The target is carbon monoxide dehydrogenase from Bacillota.

Target sequence: MQLEGTKEFPTNPQETYSLMTDPDVLVTAMPGLKSLKKTSDYQYEAQIEVGVAGIKGQYQGVLEMRDVLPGSGYTLVISGQGPTGFMEASVHVRFEENASEQPGCTMHYRGDAHVGGTVAGVGQRILSGVAKLLINQFFKSLVAQASSIAAQ

Starting minibinder: EDEDEENKELMLEVFPDLIEYLSRRSGSKRSRRLLPEAKKKYNKVENGEDYDKYVSFLLFFLLNQ

Predicted complex (target, then binder):
Amino acid sequence: MQLEGTKEFPTNPQETYSLMTDPDVLVTAMPGLKSLKKTSDYQYEAQIEVGVAGIKGQYQGVLEMRDVLPGSGYTLVISGQGPTGFMEASVHVRFEENASEQPGCTMHYRGDAHVGGTVAGVGQRILSGVAKLLINQFFKSLVAQASSIAAQ
Amino acid sequence: EDEDEENKELMLEVFPDLIEYLSRRSGSKRSRRLLPEAKKKYNKVENGEDYDKYVSFLLFFLLNQ
């Protein structure tokens, strides 16, 4: 499953990079993410919890950053495991400074995700649609947090 | 801001497929529990209610398959 897009931020490239790599910001922005604990220089463990109608699921993931150029770009390598399946993703992120008279930056992302186990049986249309919704919710929160910083 | 309309359109595309998936598996206890919730949430999205919290429902559905 290929995923790509762009998002506009009111913060400059360095500020946007700092925001997107701050564990506290990510915990606020990602649905279900409860904690993001650093385990090495470029690796984190994630705890995910989601619930519906009094039923809760808890899942674990690993996030690794590669090829890091602060304020310019990096590669995220993400894996997650649960009782019914797994997910693996590799996402290239880069920040493009806007024109000299326009504040902020344009963030570009491009990546591939693979989903396996019984969860893959829901089909690519559902998986793609939910992935897009999750990505949009995540970046909506990041842009909102960036807007709060820019107003200070 | 245009993202809110894009998200609504995505919800309106995903929920019918989800409802069909759950309906074909109506013999399972999980599907019988989730199907009414999915229909209720789909109806609320159609009526213009705030749907941000429904992303968590979709994530739960995926992770519990």

All structures and binding effects described here are computed, and none has been measured in the laboratory.

Carrying D17W+L62M, the binder is predicted to attach much less firmly than its parent, the starting design. In binder helix 3, L62 rests against target V119, L127 and V130, whereas M62 only grazes target V122. W17, in helix 1, keeps target I126 and adds V122, but the pose shifts and binder Y21 and F61 both lose V122. Poorer hydrophobic packing is a likely cause, though either change could set it off. The parent stays.

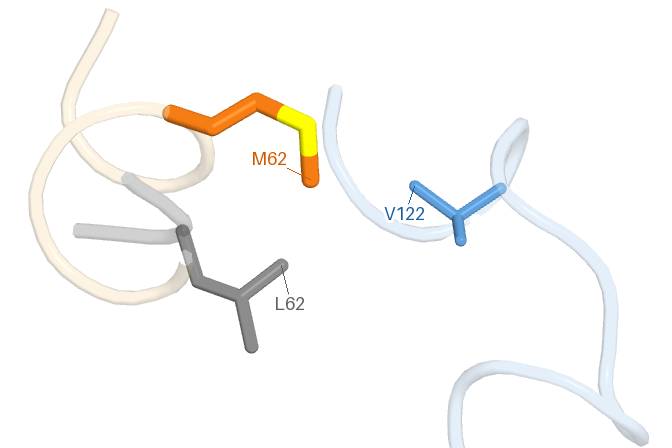
L62M beside target V122, with the old binder laid onto the new pose, the old side chain gray, the new one orange and the target residue blue. These views use one predicted model apiece and draw its polar contacts as dashes; the text follows the consensus of the predictions, so the two can differ.

Introducing L18M+S56E is expected to raise binding. In helix 1, methionine brushes target I126 just as leucine does. In helix 3, glutamate keeps serine's light contact with target P31 and V50 and also reaches G32. These small differences do not explain the gain, and neither change can be credited alone. This mutant becomes the parent.

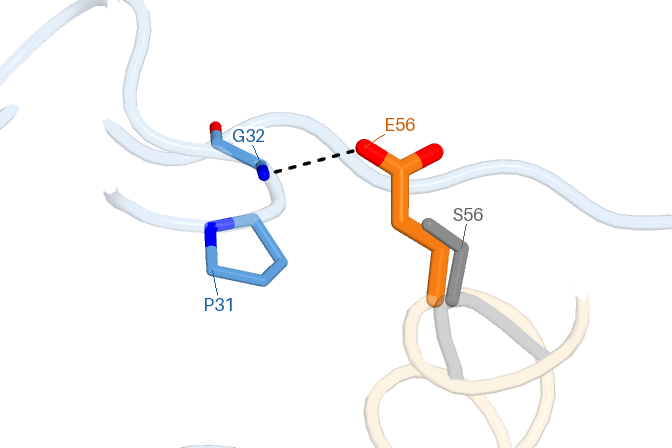
S56E with target P31 and G32.

Modelled engagement of the target wanes sharply in the L10I+V14Y+N64Y mutant. In helix 1, I10 adds target G129 to leucine's contacts with K132 and L133, while Y14 keeps target G129 and adds R125. At the end of helix 3, Y64 lies against target I55, where asparagine only skims Y59 and T84. Binder L62 loses target V122, but contacts mostly grow and give no clear reason for the drop. Tyrosine may be too bulky opposite target G129. None of these changes is kept.

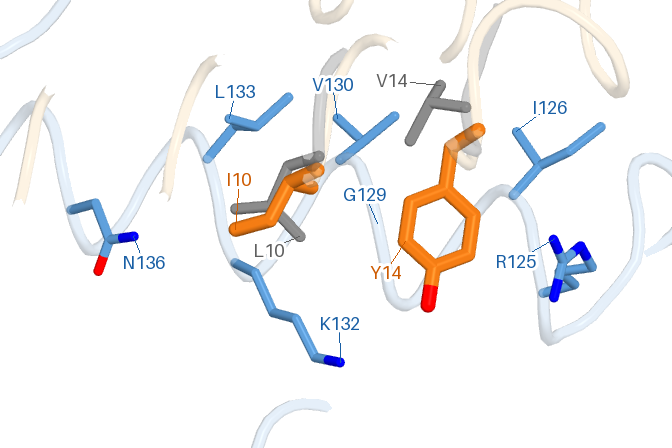
L10I+V14Y facing target R125, G129, K132 and L133.

For D17T+L34A, the predicted outcome is a large loss of affinity. Binder D17 forms a salt bridge with target R125 and touches I126; neutral threonine retains only the I126 contact. Position 34, in helix 2, has no lasting target contact as either leucine or alanine. The missing charge pair is a plausible cost, and alanine might also loosen the binder's own packing. The parent is retained.

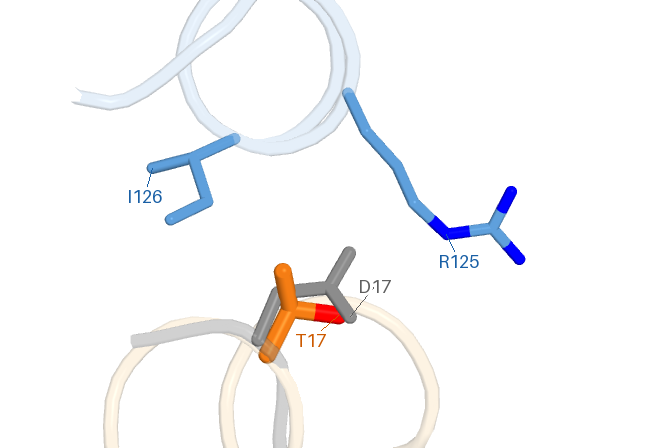
D17T with target R125 and I126.

With L10E+L62F, the binder is expected to bind far less avidly. E10 keeps leucine's contacts with target K132 and L133, adds G129, and forms salt bridges with R125 and K132. Binder F62 still meets target V119, L127 and V130, but trades V122 for V115. The aromatic ring may fit this aliphatic patch less well than leucine, although the contacts alone do not account for the loss. Both changes are dropped.

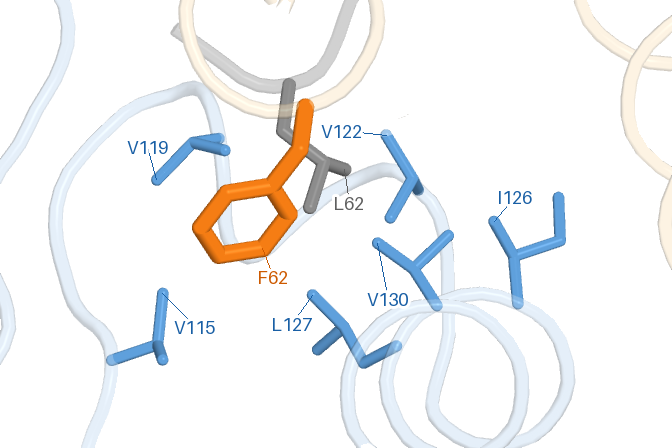
L62F among target V115, V119, V122, L127 and V130.

Carrying M18Y+E37L, the binder is predicted to hold the target much less firmly. Y18 grazes target V122 as well as methionine's partner I126, and in helix 2, position 37 swaps a faint contact with target V52 for one with A53. Elsewhere, binder Y21 gains target G121, but F61 loses target V122 and the Q65 backbone loses its hydrogen bond to target T118. One reading is that the tyrosine disturbs its neighbours without making a solid contact itself. The parent stands.

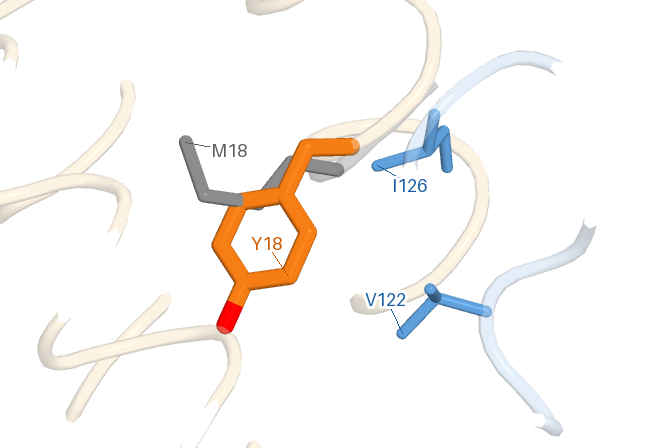
M18Y near target V122 and I126.

Introducing L58F+L62M+Q65L lowers computed binding. In helix 3, F58 keeps target V130 and adds L133, and M62 meets the same target residues as leucine. At the binder's tail, L65 keeps target V122 and gains V119, giving up the backbone hydrogen bond to T118. The extra hydrophobic contact brings no net benefit, and nothing singles out one change as the cause. The mutant is set aside.

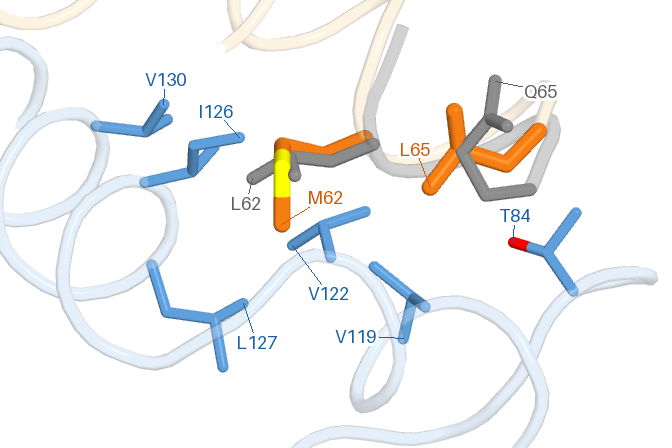
L62M+Q65L with target V119, V122, L127 and V130.

Predicted engagement falls steeply for the V14W+Q65R mutant. In the parent, V14 sits against target G129, while Q65 touches target V122 and hydrogen-bonds through its backbone to T118. The mutant cannot be placed reliably on the target, so its contacts are unknown. Glycine lets a neighbouring helix approach closely, and tryptophan at binder position 14, like tyrosine earlier, may obstruct that approach. Arginine could also contribute, and neither change is kept.

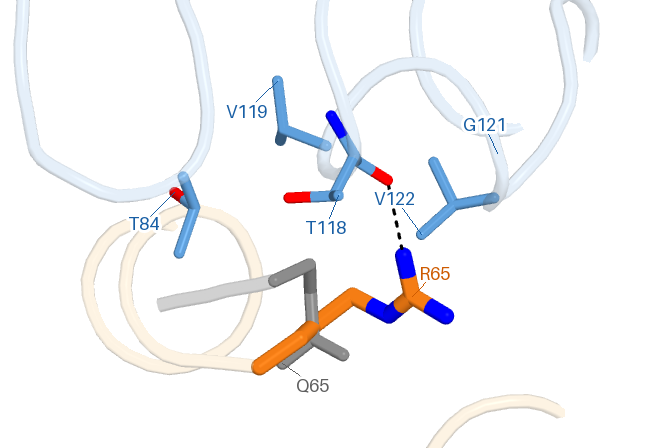
Q65R with target T84, T118, V119 and V122.

The prediction for I19K+F57Y+Q65V is a large loss of affinity. Position 19, in helix 1, has no persistent target contact before or after. In helix 3, Y57 lies against target V52 as phenylalanine does, and V65 keeps target V122, adds V119 and loses the T118 hydrogen bond. The interface offers little explanation; replacing a hydrophobic isoleucine with charged lysine may instead unsettle the binder's fold. The parent is unchanged.

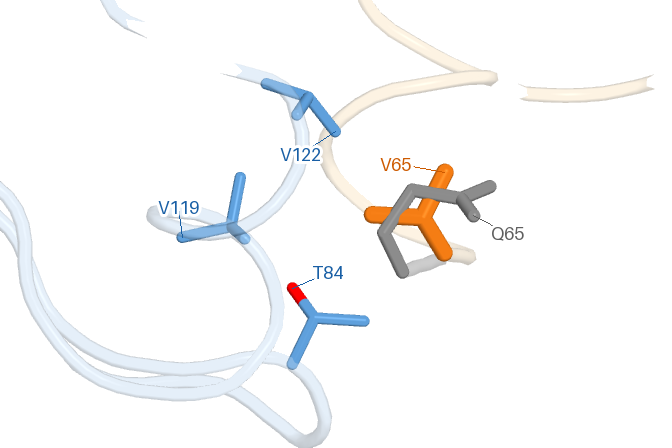
Q65V with target T84, V119 and V122.

With D52E+F57Y, the binder is predicted to bind more avidly. In helix 3, D52 only just reaches target Q137 and K140, whereas the longer E52 lies along K140 and forms a salt bridge with it. Y57 touches target V52 more lightly than phenylalanine. Binder N7 also gains packing against target N136, as do E56 and L63 against target V50. Glutamate's reach is an attractive explanation, though it is not tested alone. Both changes pass into the new parent.

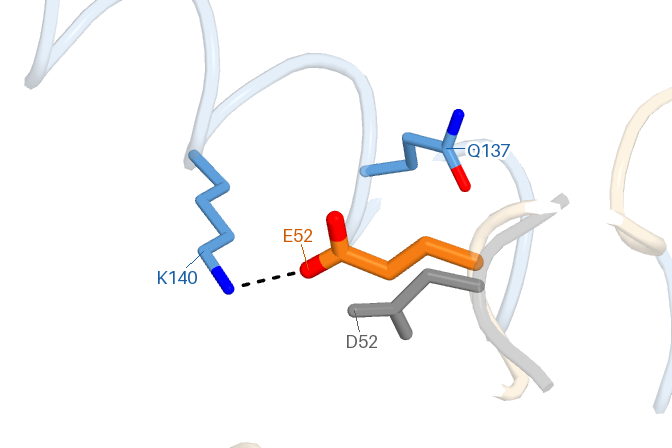
D52E with target Q137 and K140.

Carrying E37V+V55F, the binder is expected to attach far less firmly. V37 brushes target V52, where the parent's glutamate has no stable contact. In helix 3, F55 keeps valine's contacts with target L133 and L134 but exchanges Q137 for P31. Despite some gains elsewhere, binder E56 and L63 lose target V50, and F61 loses target V122. This suggests that the larger ring alters how the rest of helix 3 sits. Neither change goes forward.

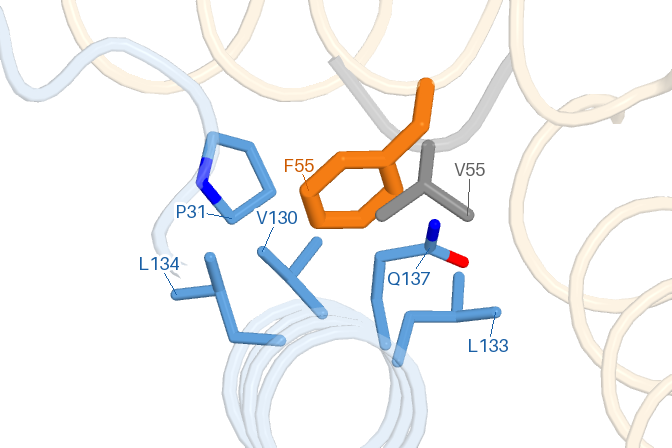
V55F among target P31, L133, L134 and Q137.

Introducing E3D+L62I+Q65M is predicted to lower binding. Near the start of helix 1, D3 preserves the salt bridge with target K7. I62 holds target L127 and V130 but loses V119 and V122, and M65 keeps target V122 without the T118 hydrogen bond. Isoleucine branches closer to the backbone than leucine and may cover this patch less well, though the other changes could share the cost. The parent remains.

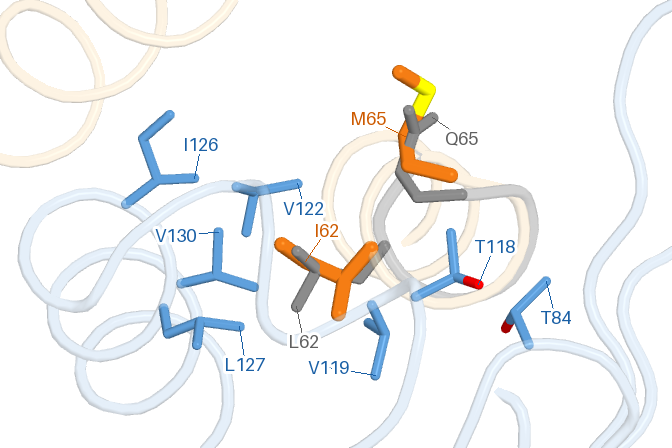
L62I+Q65M with target T118, V119, V122, L127 and V130.

Computed engagement weakens greatly in the E3R+Y51F+Q65S mutant. R3 replaces the salt bridge to target K7 with a positive charge close to that lysine. In helix 3, position 51 moves from target L133 to Q137. S65 only skims target T84, T118 and V119, lacking glutamine's hydrogen bond and V122 packing. Binder E52 also loses its hold on target K140. Charge repulsion and these lost contacts may all contribute, and the mutant is dropped.

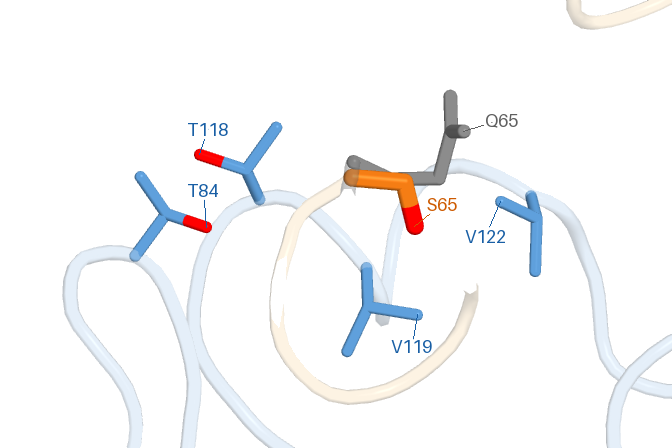
Q65S with target T84, T118, V119 and V122.

For E56Q+L63H, the computed outcome is a large drop in affinity. Binder E56 rests on target V50, whereas Q56 merely grazes P31 and G32. Late in helix 3, H63 keeps target V50 and G57, adds P83 and hydrogen-bonds to Y59, but lacks leucine's packing against Y59 and backbone bond to T84. Binder V55 also loses target L133, and F60 loses target V50. A polar ring may suit this largely nonpolar site poorly, though glutamine's share is unknown. The parent is kept.

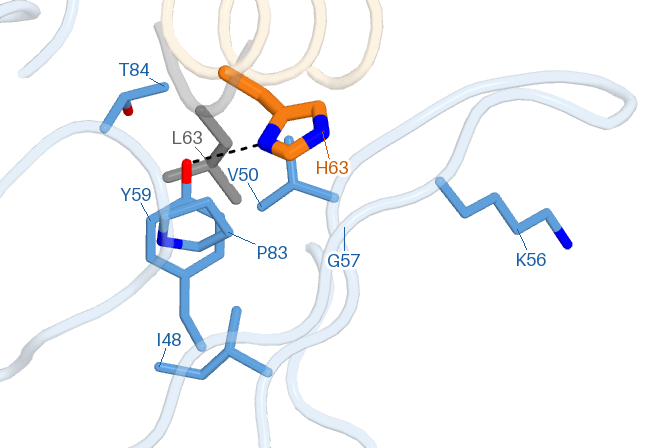
L63H among target V50, G57, Y59, P83 and T84.

With E52W+V55E+N64L, the modelled binder binds much less avidly. W52 gives up the salt bridge with target K140 and only brushes Q137. E55 has no lasting contact, where valine meets target L133, L134 and Q137. L64 settles on target V122, leaving asparagine's light contacts with I55, K56, G57 and T84. The pose shifts, and binder L59 loses target L134. Removing a charge pair while placing a carboxylate opposite leucines probably harms the fit. All three changes are discarded.

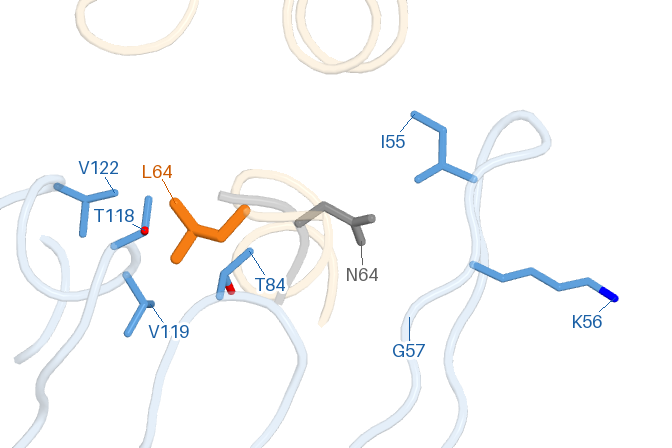
N64L with target I55, K56, G57, T84 and V122.

Carrying F60V+L63I+Q65V, the binder is predicted to attach more firmly. In helix 3, the smaller V60 retains phenylalanine's contacts with target V50, G51, V52 and I55. I63 keeps target G57, Y59 and the backbone bond to T84, and trades V50 for Q58 and P83. V65 covers target V119 and V122 without the T118 bond. Binder Y21, R33 and L34 gain contacts with target G121, G54 and I55 respectively, while binder V55 and L62 lose target L133 and L127. Compact side chains may let the binder settle closer, but no single change can take the credit. All three are kept.

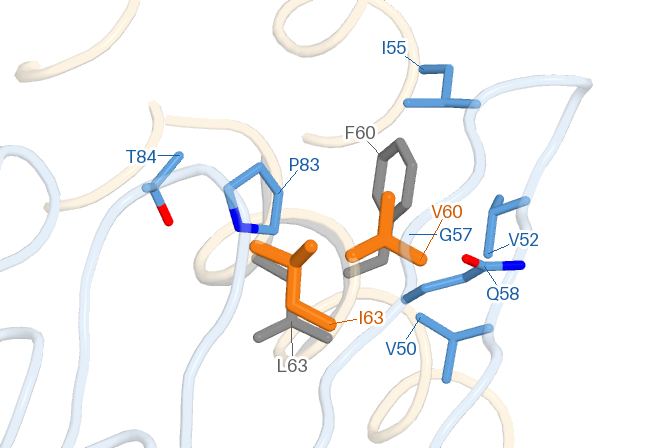
F60V+L63I with target V50, V52, I55, G57, Q58, P83 and T84.

This last mutant is the best design overall. It carries L18M+D52E+S56E+F57Y+F60V+L63I+Q65V, its interface is modelled with confidence, and its predicted binding is far better than that of the starting design.

Final sequence: EDEDEENKELMLEVFPDMIEYLSRRSGSKRSRRLLPEAKKKYNKVENGEDYEKYVEYLLVFLINV

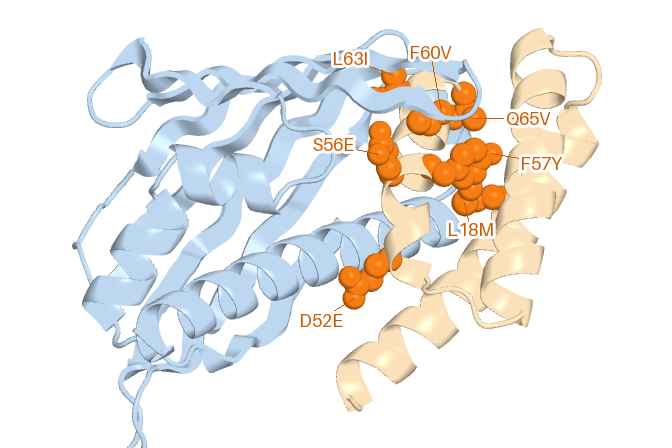
The final complex, with the target pale blue, the binder pale orange and the side chains that differ from the start as orange spheres.

The predictions favor a binder whose helix 3 presents mainly aliphatic side chains of moderate size. Binder V55, L58, L59 and L62 cover the target's hydrophobic surface around V119, V130, L133 and L134, while binder V60 and I63 fit against the target stretch from V50 to Y59. Leucine is the best-supported choice at position 62, since every mutant with methionine, phenylalanine or isoleucine there fares worse, though always alongside other changes. Binder Y21, F61 and V65 gather around target V122, and the tail's hydrogen bond to target T118 appears dispensable. Helix 1 contributes L10 and M11 against target L133, and the small V14 opposite target G129.

Around this core, the predictions favor acidic residues at binder positions 3, 4, 17 and 52, paired with target K7, K140, R125 and again K140. They argue against large aromatics at binder positions 14 and 55, a positive charge at 3, and charged or polar side chains at 55 and 63, although each inference rests on combined changes. Binder position 19 is probably best left hydrophobic: F57Y and Q65V each appear in an improved mutant, leaving I19K the main suspect where the three occur together. Added bulk and extra contacts often accompany weaker predicted binding, so a close fit that preserves the seating of helix 3 is the better guide.